# Reading an antibody interface on the cation-independent mannose-6-phosphate receptor

The surface this antibody covers is mostly loops, with glycines set among charged and polar side chains. It belongs to a fragment of the cation-independent mannose-6-phosphate receptor (UniProt P08169). Every structure and binding outcome here is computed, not measured.

Target sequence: LLCGVSDGKQRFDLSALARHSELEQNWEAVDGSQREAEKKHFFINICHRVLQTGQARGCPEDAAVCAVDKNGSKNLGRFISSPTREKGNIQLSYSDGDECGGGQKIITNITLMCKPGDLESAPVLTTSRADGCFYEFEWRTAAACVL

Starting antibody Fv: VH: QVQLVQSGAEVKKPGASVKVSCKAFGYTFTDYYLHWVRQAPGQGLEWVGWINPNSGGTNYAQKFKGRVTMTRDTSISTAYMELSRLRSDDTAVYYCARDEPYSYGFFDYWGQGTMVTVSS VL: DIQMTQSPSSVSASVGDRVTIACRASQSISSYLNWYQQRPGKAPQLLIYAASSLQSGVPSRFSGSGSGTDFTLTINSLQPEDFATYYCQQSYRIPYTFGGGTKLEIK

Predicted starting complex, target first:
Amino acid sequence: LLCGVSDGKQRFDLSALARHSELEQNWEAVDGSQREAEKKHFFINICHRVLQTGQARGCPEDAAVCAVDKNGSKNLGRFISSPTREKGNIQLSYSDGDECGGGQKIITNITLMCKPGDLESAPVLTTSRADGCFYEFEWRTAAACVL
Amino acid sequence: QVQLVQSGAEVKKPGASVKVSCKAFGYTFTDYYLHWVRQAPGQGLEWVGWINPNSGGTNYAQKFKGRVTMTRDTSISTAYMELSRLRSDDTAVYYCARDEPYSYGFFDYWGQGTMVTVSS
Amino acid sequence: DIQMTQSPSSVSASVGDRVTIACRASQSISSYLNWYQQRPGKAPQLLIYAASSLQSGVPSRFSGSGSGTDFTLTINSLQPEDFATYYCQQSYRIPYTFGGGTKLEIK
Repeated sequence: LLCGVSDGKQRFDLSALARHSELEQNWEAVDGSQREAEKKHFFINICHRVLQTGQARGCPEDAAVCAVDKNGSKNLGRFISSPTREKGNIQLSYSDGDECGGGQKIITNITLMCKPGDLESAPVLTTSRADGCFYEFEWRTAAACVL
Repeated sequence: QVQLVQSGAEVKKPGASVKVSCKAFGYTFTDYYLHWVRQAPGQGLEWVGWINPNSGGTNYAQKFKGRVTMTRDTSISTAYMELSRLRSDDTAVYYCARDEPYSYGFFDYWGQGTMVTVSS
Repeated sequence: DIQMTQSPSSVSASVGDRVTIACRASQSISSYLNWYQQRPGKAPQLLIYAASSLQSGVPSRFSGSGSGTDFTLTINSLQPEDFATYYCQQSYRIPYTFGGGTKLEIK
């Protein structure tokens, strides 16, 4: 598996966003549309499983995205596919998450968009499908810019 | 009024299995993880694992993986821990304890403990 | 696994004394550190959670401090009921691990 993509002569490398050490922190997003007790927290890693620490300590071992709420934690997808180019952006598709009904497994897509000079950004939840089987995040970051 | 009530003491021979129960009162059973923690006589505390009563999902300390099974019956608000292939060093008091998934992982309520004695 | 080192292993003190118990983690655990009191023959009882937050019903003579790797439980003006064993516990990652305990004995 690669943590980057080449398209013609352009090269992209997302490795700067990966978190490998228990001394680092997962990337986070919150679905703030719910009441405080029902809030869903998302712990996200890039090209790597989430770190099982702090509020993410109960996350499934192989999750690359993990949702945590009052009812526990769920695997929202694994890093089992390399990033791809899509419409000028970079897409990570994390698949083979927990079962979500009807024999389906949860899939999470992260669209990474180049924003030169912006190293303080975070992923933002843009889609949470009602059946619980699909999630989408957008992330504007310098790490998504051509090398 | 939160209370966790455990089954009574057990005496077992090496190689046998034991199943300890923990019945919850005074709160919504499926909203909290239940953990098992043991304490050998005169020794400190050792985490065995947890169960999420809502999903049935479990996580075990590596030392017990393959010998411990945690289950629950939500209709009677009861969690179970079964430990197989018992040996003398499994002699301990086994506690169940409650933890909120979103909290700092602290055990605010504990069962009274179940003594399991393994002797030939 | 995160190892929790507790010191001292025992302390002898008198009613009215101030006692400090230390707990050190083998790696940073942020503030995911909890303290328990265990009286002989009883289950542990939560005293302090999140390093410094006092559990409901626990007397204010108990306090906790620290973050990262070094943590302290302080008991001001010991009372007869405080003679027990104290454990720290990290919840930063599984498996949860406990310190070896500090037995507080009457002098």

Numbering runs sequentially along each chain rather than following an antibody scheme. In the starting model, target Arg57 meets heavy-chain Asp99 and Ser103 and light-chain Ser91 and Tyr96. The heavy chain also covers target Val68 to Gly72, while the light chain covers target Glu22 and Thr53 to Gln55. This design is the first running best.

## Mutant 1

How does heavy-chain P101G + light-chain S30Y alter recognition of the target?

Prediction: Recognition worsens sharply. Heavy-chain Pro101, in CDR-H3, originally rests against target Lys70 and Gly72, while light-chain Ser30 makes no lasting contact. The mutant cannot be placed reliably on the target. Replacing rigid proline with glycine may loosen the loop, though neither edit is tested alone.

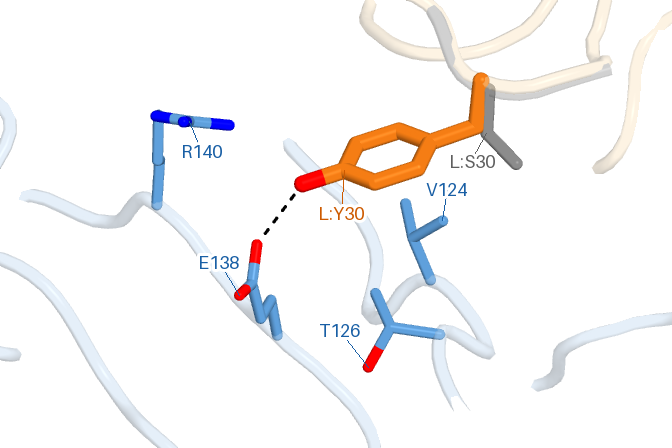
Light-chain S30Y near target Val124, Thr126, Glu138 and Arg140, with the old side chain gray, the new one orange and target residues blue. Only one of the repeated predictions is pictured each time, with dashes for its possible hydrogen bonds; some don't hold up in repeat predictions, and the text doesn't count them.

## Mutant 2

What is the verdict on heavy-chain N59Y + P101G?

Prediction: Strongly detrimental. Heavy-chain Asn59, in CDR-H2, has no stable contact to lose, yet no dependable binding mode emerges. Suspicion falls on the recurring P101G, and the starting design stays.

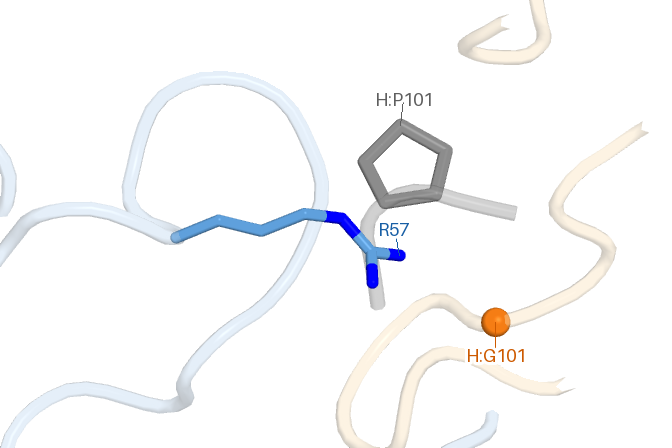
Heavy-chain P101G with target Arg57.

## Mutant 3

Does heavy-chain P101G + light-chain Y92W hold the target more tightly?

Prediction: Seemingly yes, and both edits enter the running best. Light-chain Trp92, in CDR-L3, keeps tyrosine's packing against target Thr53 and Gly54 and its backbone hydrogen bond with Gly54, but drops the bond to Glu22's backbone. Heavy-chain Gly101 gives up proline's packing and only grazes target Arg57. These contacts do not explain the gain, although the broader indole ring might compensate for a looser CDR-H3.

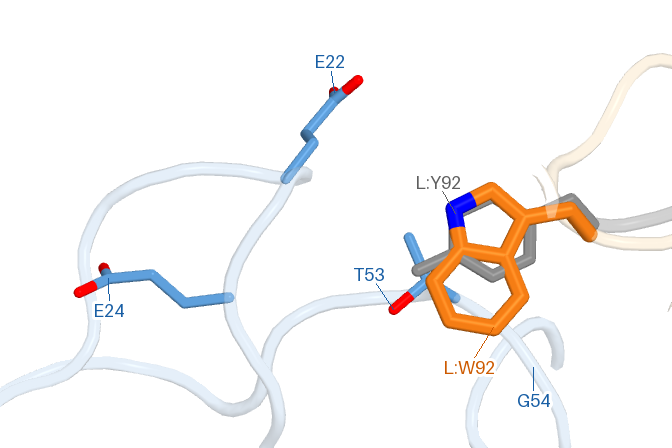
Light-chain Y92W with target Glu22, Glu24, Thr53 and Gly54.

## Mutant 4

How does light-chain Q27R + W92Y stack up against the running best?

Prediction: Far behind it. Light-chain Gln27, in CDR-L1, only brushes target Glu22 beforehand, and the mutant's contacts are too uncertain to read. The reversion pairs light-chain Tyr92 with heavy-chain Gly101, as in mutants 1 and 2, so the arginine need not be responsible.

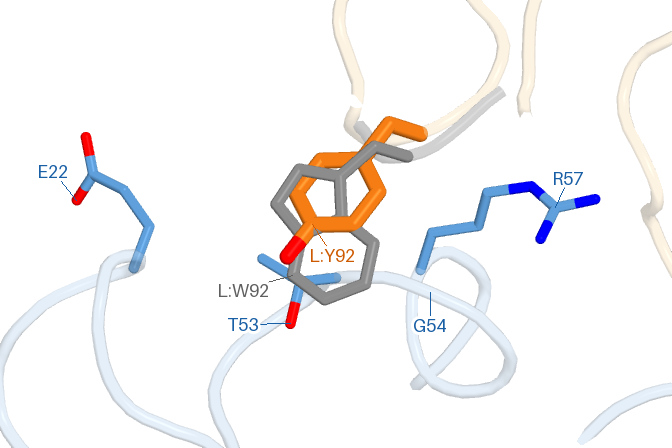
Light-chain W92Y with target Glu22, Thr53, Gly54 and Arg57.

## Mutant 5

Could light-chain Y32W + W92Y cost the binder some grip?

Prediction: Yes, the grip loosens greatly, leaving no trustworthy pose. Light-chain Tyr32 lies against target Gly54 and hydrogen-bonds to the Gln55 backbone. Tryptophan lacks its hydroxyl, which may matter, but the accompanying reversion clouds that reading.

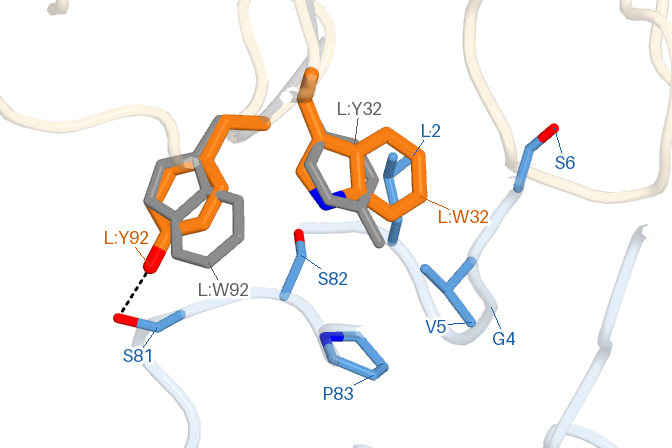
Light-chain Y32W + W92Y with target Leu2, Gly4 to Ser6 and Ser81 to Pro83.

## Mutant 6

What does light-chain W92Y + Y96W do to recognition?

Prediction: Recognition becomes much worse, so mutant 3 remains the running best. Light-chain Tyr96 both presses against and hydrogen-bonds to target Arg57, whereas the mutant has no convincing placement. Tryptophan could crowd that arginine, but every mutant combining heavy-chain Gly101 with light-chain Tyr92 has fared similarly.

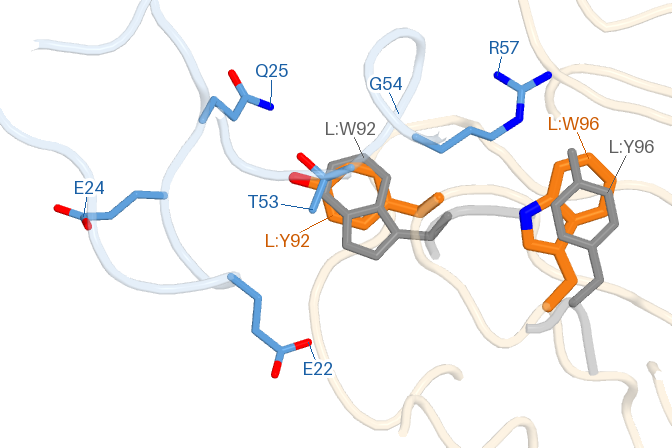
Light-chain W92Y + Y96W with target Glu22, Thr53, Gly54 and Arg57.

## Mutant 7

What is the verdict on heavy-chain D99E + E100D + G101W + light-chain W92Y?

Prediction: Strongly beneficial, and all four edits carry forward. Heavy-chain Trp101 packs against target His41, Val68, Asp69 and Lys70, a surface glycine does not reach. Heavy-chain Glu99 forms a salt bridge with target Arg57, which the shorter aspartate only skims in mutant 3. Heavy-chain position 100 stays out of contact, and light-chain Tyr92 regains its bond to the target Glu22 backbone.

Nearby, heavy-chain Asn52 switches its hydrogen bond from the backbone of target Asn71 to that of Lys70, joined by heavy-chain Asn54, while heavy-chain Tyr33 leaves target Gly72. Aromatic packing and charge pairing plausibly both help, but their shares cannot be separated.

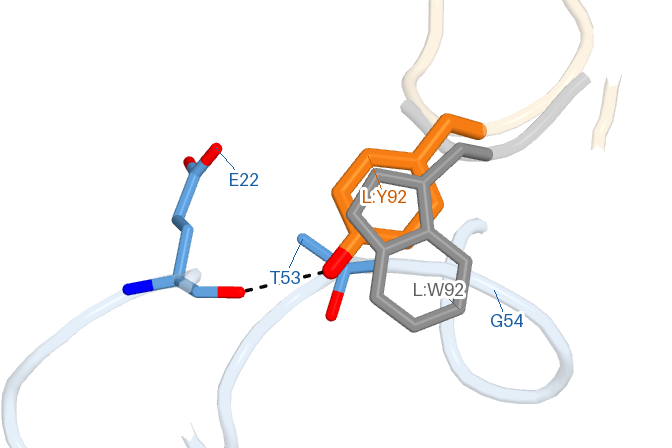
Light-chain W92Y with target Glu22, Thr53 and Gly54.

## Mutant 8

Does heavy-chain N52L + W101H + light-chain Y32S + Y92N hold on more tightly?

Prediction: Seemingly not; its grip weakens severely and its placement is uncertain. Leucine cannot reproduce the side-chain hydrogen bond from heavy-chain Asn52 to target Lys70. The other edits shrink aromatics covering target His41, Asp69, Lys70, Thr53 and Gly54, probably stripping packing from both antibody chains at once.

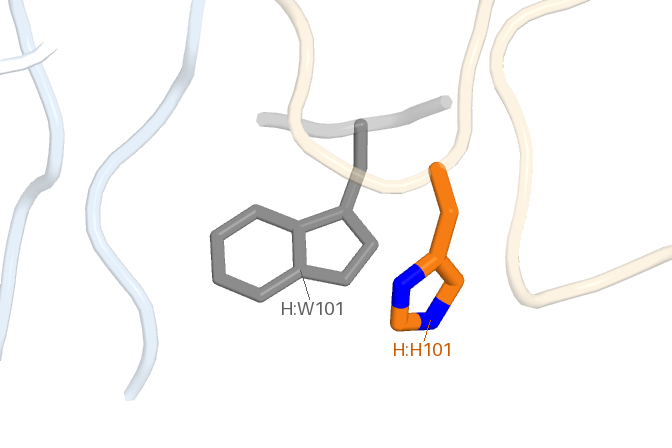
Close-up of heavy-chain W101H.

## Mutant 9

Where does heavy-chain N54Y + G105W + light-chain S91W + Y92N stand against the running best?

Prediction: Far behind, with no credible pose. Beforehand, heavy-chain Gly105 and light-chain Ser91 sit beside target Arg57, where tryptophans may not fit. The other edits put at risk heavy-chain Asn54's bond to target Lys70 and light-chain Tyr92's packing against target Thr53 and Gly54. No single culprit can be identified.

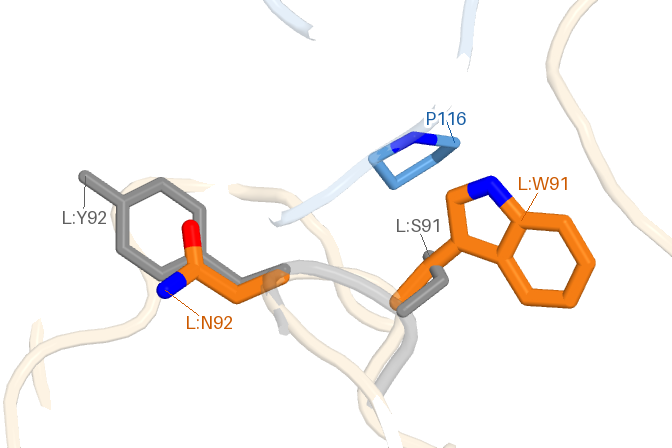
Light-chain S91W + Y92N with target Pro116.

## Mutant 10

Could heavy-chain L34M + N59R + K65Q + D100P + light-chain S30R weaken the grip?

Prediction: No, it tightens slightly, making this the running best. Two previously idle positions now reach the target. Heavy-chain Arg59 hydrogen-bonds to the backbone of target Gly58 and Cys59, and light-chain Arg30 bonds to and lies against target Gln25. Arginine's length and hydrogen-bond donors suit such outlying polar groups, which may explain the gain.

Heavy-chain positions 34, 65 (in the framework) and 100 make no persistent contact before or after, and heavy-chain Trp101 loses touch with target Val68.

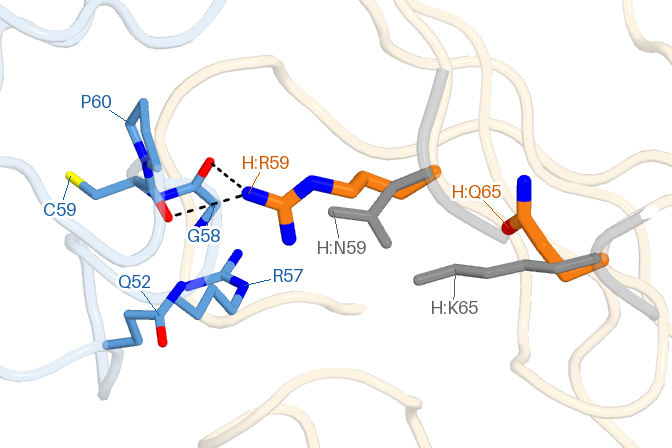
Heavy-chain N59R + K65Q with target Gln52 and Arg57 to Pro60.

## Mutant 11

How does heavy-chain M34L + light-chain Y92W + R93K change recognition?

Prediction: Recognition is essentially unchanged, and the edits are not kept. Light-chain Trp92 preserves the contacts with target Thr53 and Gly54, and light-chain Lys93 preserves the salt bridge to target Glu22. Heavy-chain Leu34 makes no contact. Conserving ring and charge appears sufficient, despite shifts elsewhere such as a lost salt bridge between heavy-chain Asp31 and target Lys70.

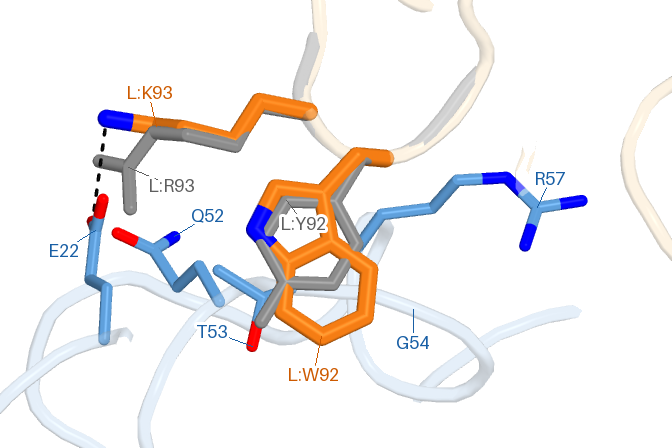
Light-chain Y92W + R93K with target Glu22, Gln52, Thr53, Gly54 and Arg57.

## Mutant 12

What is the verdict on heavy-chain M34L + S103T?

Prediction: Strongly detrimental. Heavy-chain Thr103 retains serine's backbone hydrogen bonds to target Gln55 and Arg57, so local contacts offer no explanation. Farther away, heavy-chain Asn52 and Asn54 shift their bonds from target Lys70 to Asn71. Since M34L is tolerated in mutant 11, threonine is the likelier cause, perhaps because its branched side chain strains CDR-H3.

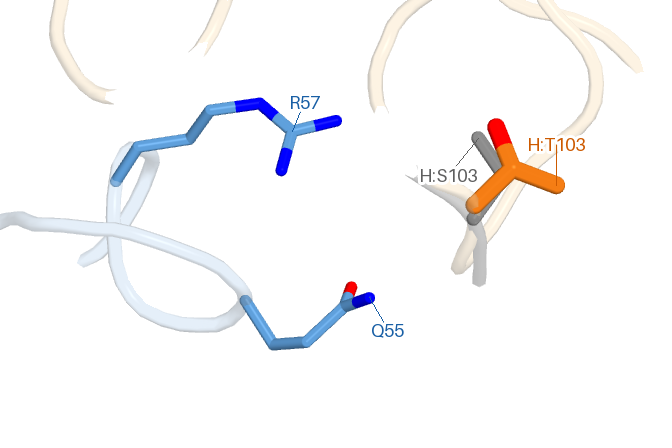
Heavy-chain S103T with target Gln55 and Arg57.

## Mutant 13

Does light-chain R93Y give a tighter hold?

Prediction: Seemingly not; the grip loosens slightly. Tyrosine still lies against target Thr53, but replaces the salt bridge to Glu22 with a neutral hydrogen bond and packing. Although heavy-chain Trp101 picks up target Ala37 and Val68, this lone edit suggests a modest preference for positive charge opposite Glu22.

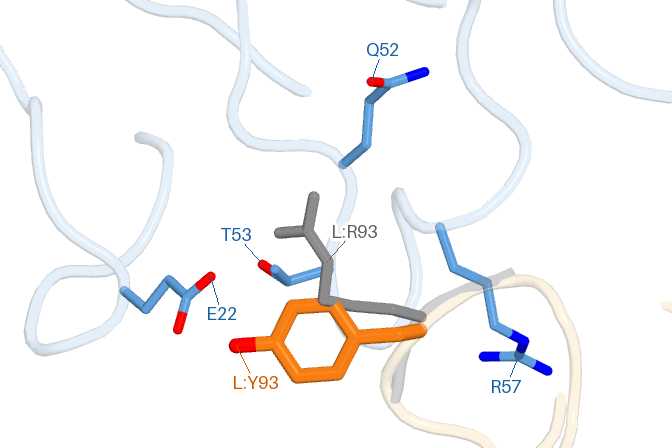
Light-chain R93Y with target Glu22, Gln52, Thr53 and Arg57.

## Mutant 14

How does heavy-chain Y102S + light-chain S91Q compare with the running best?

Prediction: Far behind it, without a reliable docking arrangement. Heavy-chain Tyr102 hydrogen-bonds to target His41 and nestles against His41, Gln55 and Val68, a span serine is unlikely to cover. Light-chain Ser91 bonds to target Arg57 through its backbone, so glutamine might hurt by crowding. Either edit could be responsible.

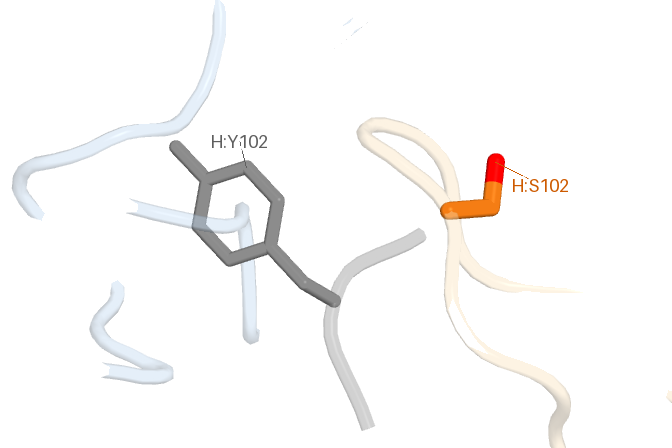
Close-up of heavy-chain Y102S.

## Mutant 15

Could light-chain R24Q + S28Y + A50K cost any grip?

Prediction: No, the grip stays about as before, and the running best stands. None of these positions engages the target beforehand, and afterwards only light-chain Tyr28 does, against target Leu23. Added packing here and elsewhere may be offset by lost polar links, from heavy-chain Asp31 to target Lys70 and from light-chain Gln27 to target Glu22.

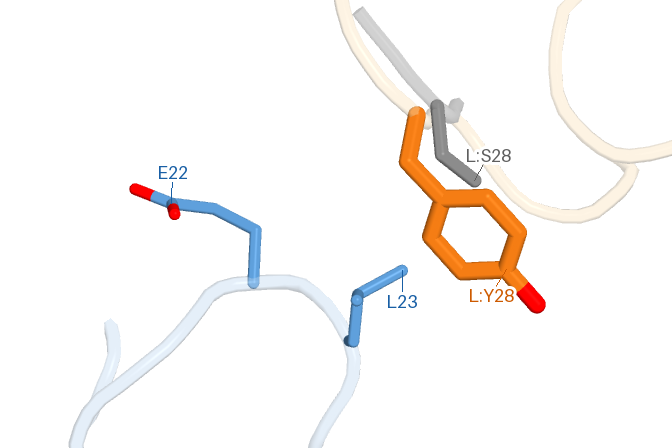
Light-chain S28Y with target Glu22 and Leu23.

## The overall best design

Mutant 10 is the overall best, predicted to bind far better than the start, with a confidently modelled interface. It carries heavy-chain L34M + N59R + K65Q + D99E + E100P + P101W and light-chain S30R.

Final sequence: VH: QVQLVQSGAEVKKPGASVKVSCKAFGYTFTDYYMHWVRQAPGQGLEWVGWINPNSGGTRYAQKFQGRVTMTRDTSISTAYMELSRLRSDDTAVYYCAREPWYSYGFFDYWGQGTMVTVSS VL: DIQMTQSPSSVSASVGDRVTIACRASQSIRSYLNWYQQRPGKAPQLLIYAASSLQSGVPSRFSGSGSGTDFTLTINSLQPEDFATYYCQQSYRIPYTFGGGTKLEIK

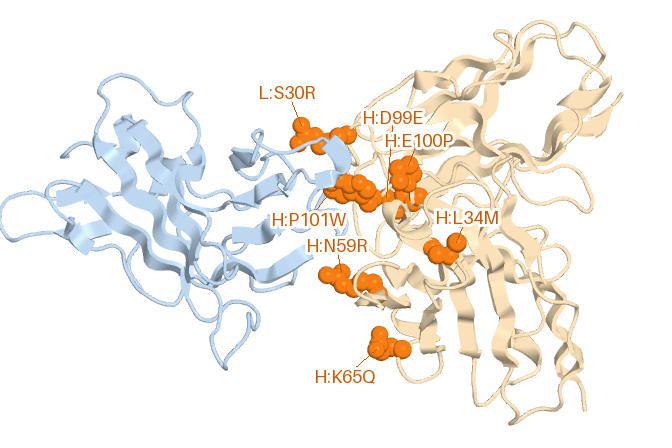
The whole final complex, with the target pale blue, the binder pale orange and side chains that differ from the start as orange spheres.

## What this target wants

The predictions favor surrounding target Arg57 with an acid at heavy-chain 99, tyrosine at light-chain 96, and serines at heavy-chain 103 and light-chain 91. They favor large aromatics at heavy-chain 101 and 102 against target His41 and Val68 to Lys70. Over target Thr53 to Gln55, they favor light-chain Tyr32 and either tyrosine or tryptophan at light-chain 92.

At the edges, the best model places a positive charge at light-chain 93 opposite target Glu22, and heavy-chain Asn52 and Asn54 along target Lys70 and Asn71. Arginines at heavy-chain 59 and light-chain 30 may add a little.

The predictions disfavor bulkier replacements for the serines and glycine around target Arg57, shrinking the interface aromatics, and pairing heavy-chain Gly101 with light-chain Tyr92. Most of these preferences are inferred from combined edits, so they are firmer as a pattern than at any one position.